The target is an SseB protein N-terminal domain-containing protein from Geodermatophilaceae.

Target sequence: MSPIRRRGRAGADSTAMPDPESAPVPDVRNRHAQQALAAFEASRDRQHWVLAVRTLLQGRLLTDVTRAVRDPDDGAPFSISGGQATDGSPVAFAYTDLAAVVAHTGVAAPEVVAPTAVGVLDLVTRAPGTGLAVDPAGACLVLGPAELAAVLRGRRNTPVKEALVVGDHELLLRVLGHQLDDDDAVLLEAVTAPREGSPVLTARLPDGRAAALAFTSSLEVEAVLPGSASAVRPLRVFLQRVLDDGRPGLVLDPAGPSATLTPADLRRVLGG

Starting minibinder sequence: LLHGKIYWVVYFFLEDGVLYAFVPKEVWEIFKELYKEYKREKAKAGSKEEKQRVLRKIANKFAEELRKHGVEPHFVE

All structures and changes in binding here are computed predictions, not laboratory measurements.

We begin with the binder mutant Leu1Tyr + Phe13Asp + Tyr35Phe, which comes out far behind the starting design, our baseline, in the prediction. Originally, Leu1 grazes target His104 and Pro136, Phe13 lies against target Phe78 and Arg126, and Tyr35 rests on target Pro77. The mutant cannot be placed reliably. Trading an aromatic ring for a short acid may be costly, but the three effects cannot be separated.

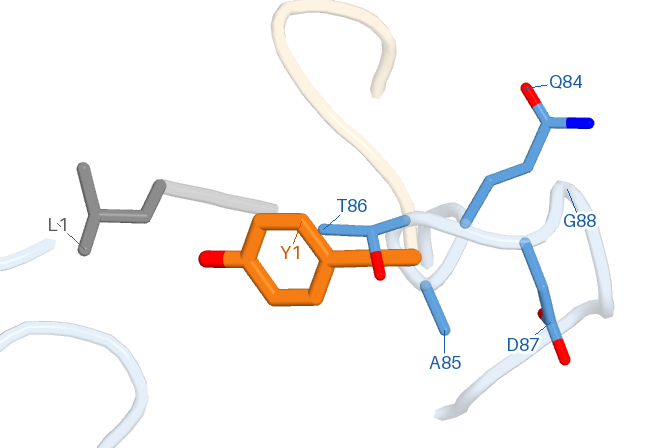
Leu1Tyr, laid onto the baseline pose near target Gln84, Thr86 and Asp87, with the old side chain gray, the new one orange and the target's residues blue. Each close-up shows one of several predicted models, with close polar atoms joined by dashes; a bond that most other predictions lack is treated as absent in the text.

With Leu2His + Tyr7Ser + Phe31Trp, the modelled interaction gets weaker. In the baseline, Leu2 brushes target Gln84 and Phe93, Tyr7 pairs its backbone with target Gly82, and Phe31 meets target Pro77. Serine could keep a backbone hydrogen bond, though it favors strands less than tyrosine. The mutant's position is uncertain, and so is the cause.

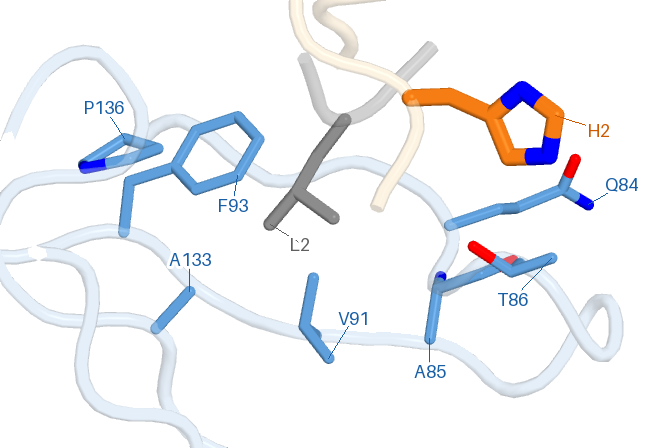
Leu2His, with target Gln84, Phe93, Ala133 and Pro136.

Tyr35His alone is expected to hurt. The tyrosine, on the binder's first helix, leans on target Pro77, and with histidine no dependable complex emerges. Aromatic rings often stack well on proline, and the smaller, more polar ring may do so less effectively.

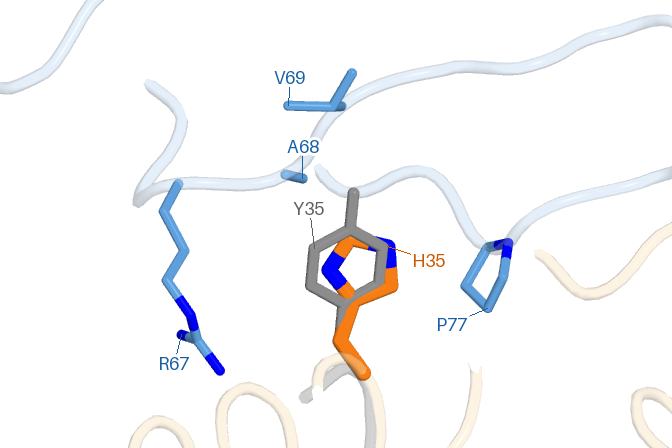
Tyr35His, with target Val69 and Pro77.

On the same helix, Phe31Tyr makes the modelled interface deteriorate sharply. Phenylalanine contacts target Pro77, whereas the mutant has no well-defined placement. Only a hydroxyl is added, which suggests that it lacks either room or a hydrogen-bond partner.

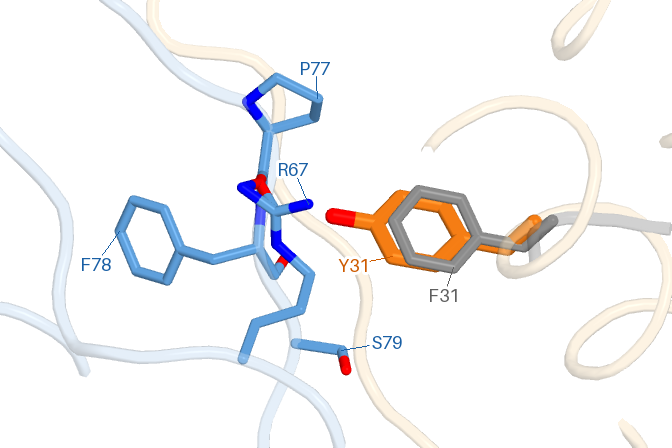
Phe31Tyr, laid onto the baseline pose beside target Pro77, Phe78 and Ser79.

Tyr11Val + Lys32Leu + Val76Tyr falls far behind in the prediction. Tyr11, on the binder's first strand, pairs with the backbone of target Phe78, hydrogen-bonds to that of Leu123, and nestles among target Leu123, Arg126 and Ala127. Binder Lys32 has no steady partner, and binder Val76 touches target Pro128. The new contacts are unresolved, but valine's short reach at position 11 is one plausible cause.

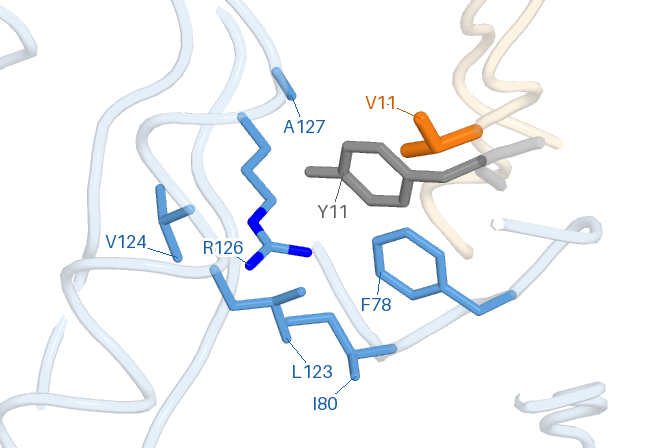
Tyr11Val, with target Phe78, Leu123, Arg126 and Ala127.

For Val9Tyr + Leu55Ser, the modelled interaction gets much weaker. Val9 sits against target Ile80 and pairs with its backbone, while Leu55, on the second helix, covers target Gly75 and Pro77. The mutant finds no convincing position. Tyrosine might crowd the paired strands, and serine gives up hydrophobic surface.

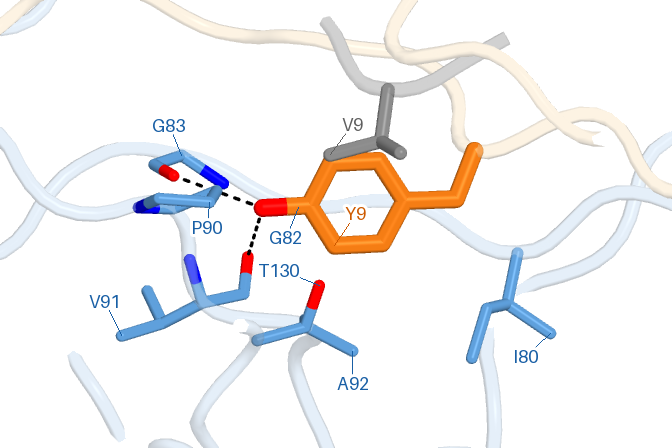
Val9Tyr, with target Ile80, Pro90, Ala92 and Thr130.

Val9Tyr + Tyr38Ala + Lys39Asp is expected to hurt badly. Baseline Tyr38 lies over target Ala76 and Pro77, Lys39 makes no lasting contact, and the mutant's arrangement is again unclear. Both mutants with Val9Tyr fare poorly, which casts suspicion on bulk beside target Ile80, although neither isolates it.

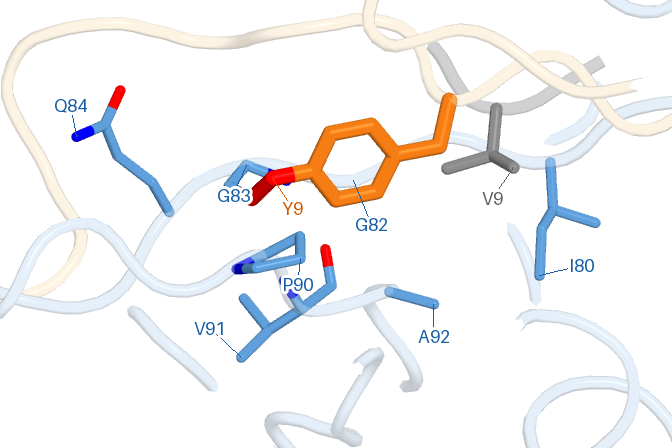
Val9Tyr, with target Ile80, Gly82, Gln84 and Ala92.

Phe22Met, on the second strand, weakens the modelled interaction. The ring rests against target Pro90 and Thr130, and with methionine the complex is poorly defined. A flexible chain may be a poor substitute for that flat, rigid surface.

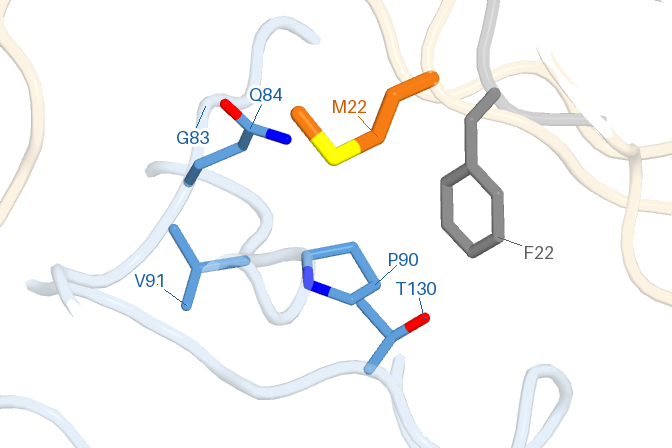
Phe22Met, with target Gly83, Pro90 and Thr130.

With His3Asn + Lys25Glu + Tyr35His, the modelled interface improves, and all three mutations enter the baseline. His3 only skimmed target Gln84, whereas Asn3 lies against it, pairs with its backbone and adds further hydrogen bonding. Glu25 forms a salt bridge with target Arg67, where the like-charged lysine had no steady contact. His35 keeps target Pro77 and adds Val69.

The binder's opening loop also rearranges: Leu1 pairs with the backbone of target Thr86, Leu2 reaches target Ala133, Ile6 leaves target Gly83 and Gln84 for Phe93, and Lys5 loses its bond to target Gln84. Since Tyr35His alone was unfavorable, the gain probably depends on one or both of its companions.

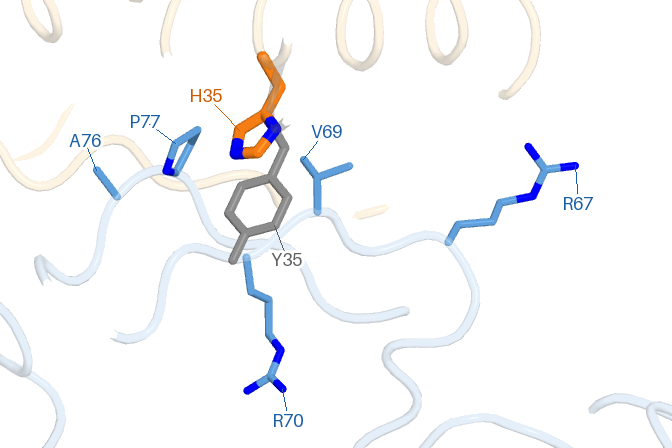
Tyr35His, with target Arg67, Val69 and Pro77.

Tyr7Arg comes out behind this new baseline in the prediction. Arginine keeps the backbone bond to target Gly82 but loses the ring's contact with target Gly83 and Gln84, and binder Trp28 loses its bond to the backbone of target Arg67. Glycine leaves the backbone exposed, and a flat ring probably covers it better.

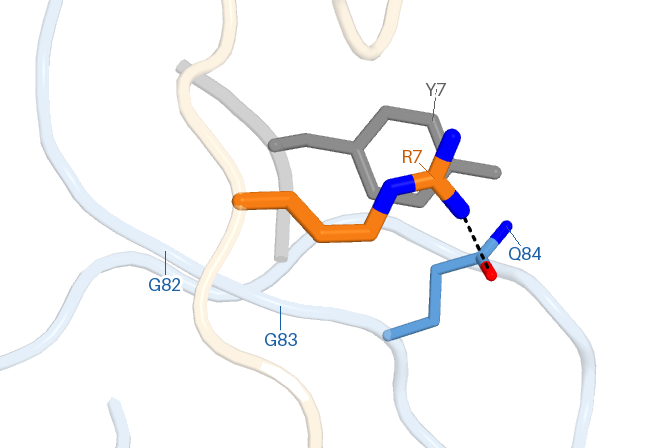
Tyr7Arg, with target Gly82, Gly83 and Gln84.

Under Tyr11Phe + Val18Ala, the modelled interface deteriorates severely. Phenylalanine lacks the hydroxyl that presumably bonds Tyr11 to the backbone of target Leu123, while Val18, on the second strand, only grazes target Arg126. No reliable placement remains. The hydroxyl is a likely explanation, but alanine could also unsettle the binder's own sheet.

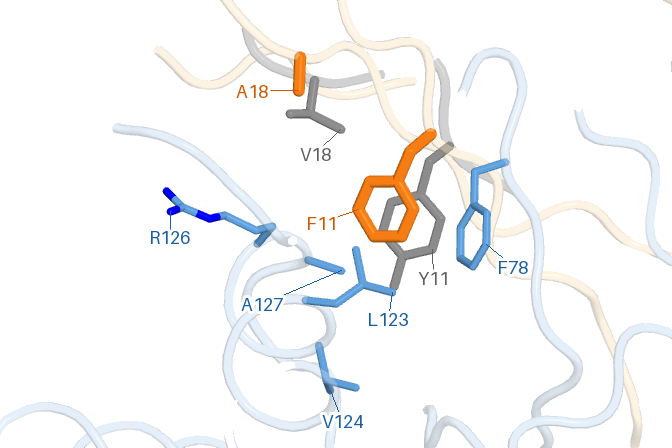
Tyr11Phe + Val18Ala, with target Phe78, Leu123 and Arg126.

Trp28Tyr + His35Glu makes the modelled interaction much stronger and becomes the baseline. Trp28 touched target Arg67, Ala68 and Ser79 and bonded to the Arg67 backbone. Tyr28 keeps that bond and the Ser79 contact, adding hydrogen bonds to target Ser79 and the Val69 backbone. Glu35 retains target Val69 but leaves Pro77.

Elsewhere, binder Phe12 and Tyr38 also leave target Pro77, while binder Tyr11 and Phe13 reach the target's N-terminus. The richer hydrogen bonding is an attractive explanation, but the two mutations share the credit.

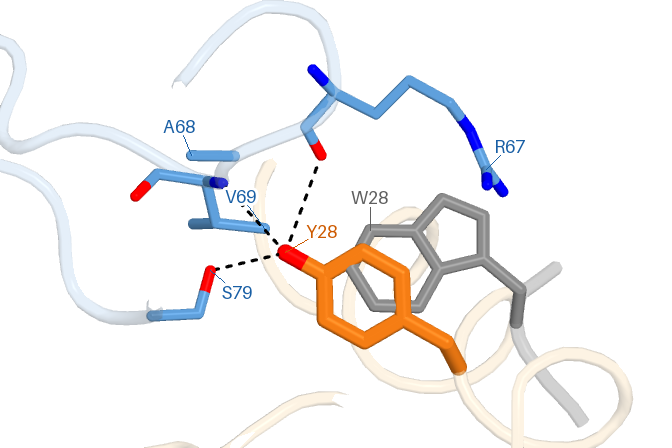
Trp28Tyr, with target Arg67, Ala68, Val69 and Ser79.

Leu1Met is expected to hurt. Both residues pair with the backbone of target Thr86, but leucine reaches target Cys140 and Val142, whereas methionine settles against Thr86 itself. The branched side chain seems to fit that hydrophobic patch better. Binder Lys42 also gains contact with target Asp73, and binder Leu55 loses target Ser2.

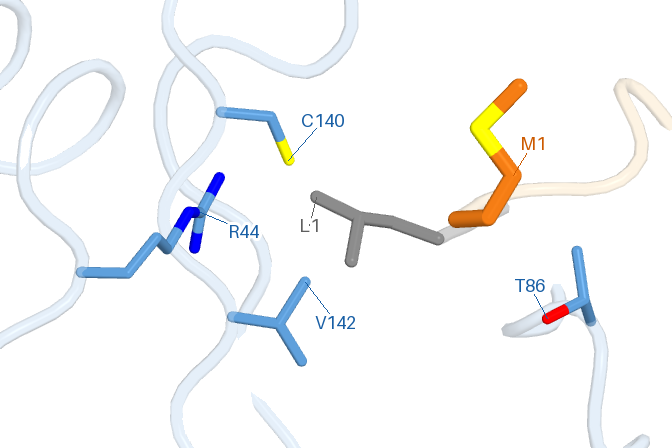
Leu1Met, with target Thr86, Cys140 and Val142.

Phe22Leu + Glu25Asp leaves the modelled interface essentially unchanged, so the baseline stays. Leu22 holds target Pro90 but gives up Ala127 and Thr130, and Asp25 preserves the salt bridge to target Arg67. New hydrogen bonds from binder Lys5 and Tyr7 to the backbones of target Gln84 and Gly83 may offset the lost packing.

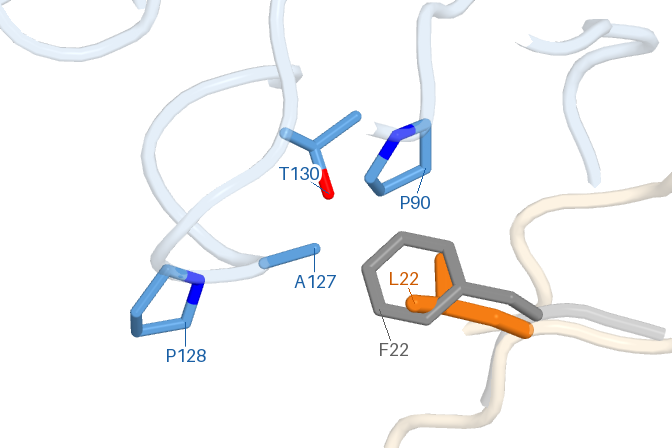
Phe22Leu, with target Pro90, Ala127 and Thr130.

Tyr28His comes out ahead in the prediction and is carried forward. Histidine keeps the hydrogen bond to target Ser79 and lies against Arg67, giving up the bonds to the target backbone. Binder Trp8 gains target Val65, binder Val10 gains target Ser79, and binder Tyr11 exchanges target Ile4 for Met17. The smaller ring may let its neighbors settle more closely, so hydrogen bonds alone are a poor guide here.

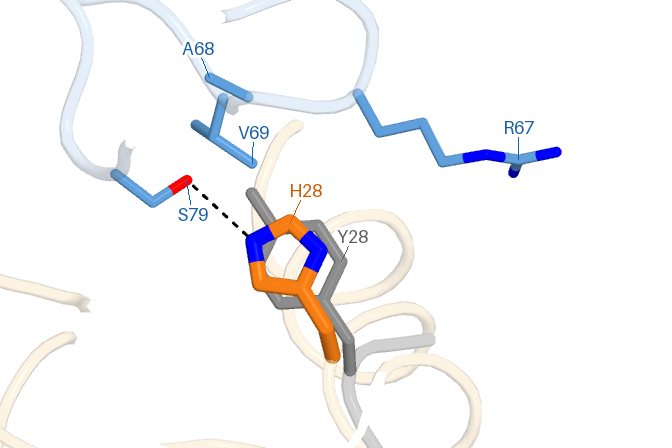
Tyr28His, with target Arg67, Val69 and Ser79.

The best design overall carries His3Asn + Lys25Glu + Trp28His + Tyr35Glu. It is predicted to be far ahead of the start, with a confidently modelled interface.

Final sequence: LLNGKIYWVVYFFLEDGVLYAFVPEEVHEIFKELEKEYKREKAKAGSKEEKQRVLRKIANKFAEELRKHGVEPHFVE

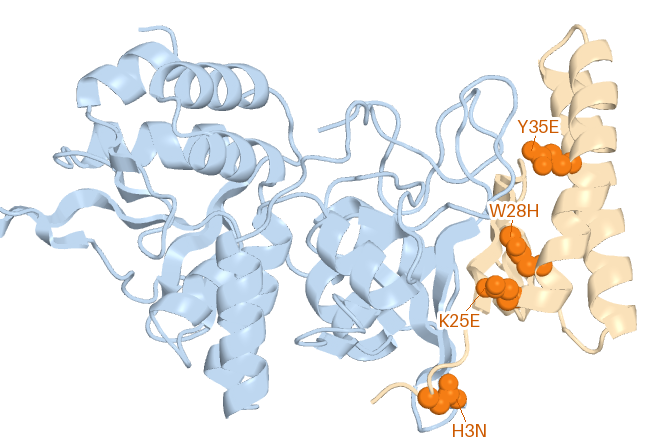
The whole final complex, with the target pale blue, the binder pale orange and the side chains that differ from the start as orange spheres.

So what does this target want? The predictions favor a binder strand whose positions 7, 9 and 11 pair with the backbone of target Gly82, Ile80 and Phe78. They prefer a flat ring at 7 and, judging from combined mutations, a compact residue at 9, tyrosine at 11 and an aromatic at 13. In the preceding loop, they favor leucine at 1 near target Val142, with asparagine at 3 bonding to target Gln84.

On the binder's first helix, the favored arrangement has an acid at 25 facing target Arg67, a small hydrogen-bonding ring at 28 beside target Ser79, phenylalanine at 31, and glutamate at 35, though that was never tested alone. Binder position 22 suits phenylalanine, or perhaps leucine, against target Pro90. The predictions argue against methionine at 1 or 22, arginine at 7, tyrosine at 31, histidine at 35 on its own and, less certainly, bulk at 9 or losing the hydroxyl at 11.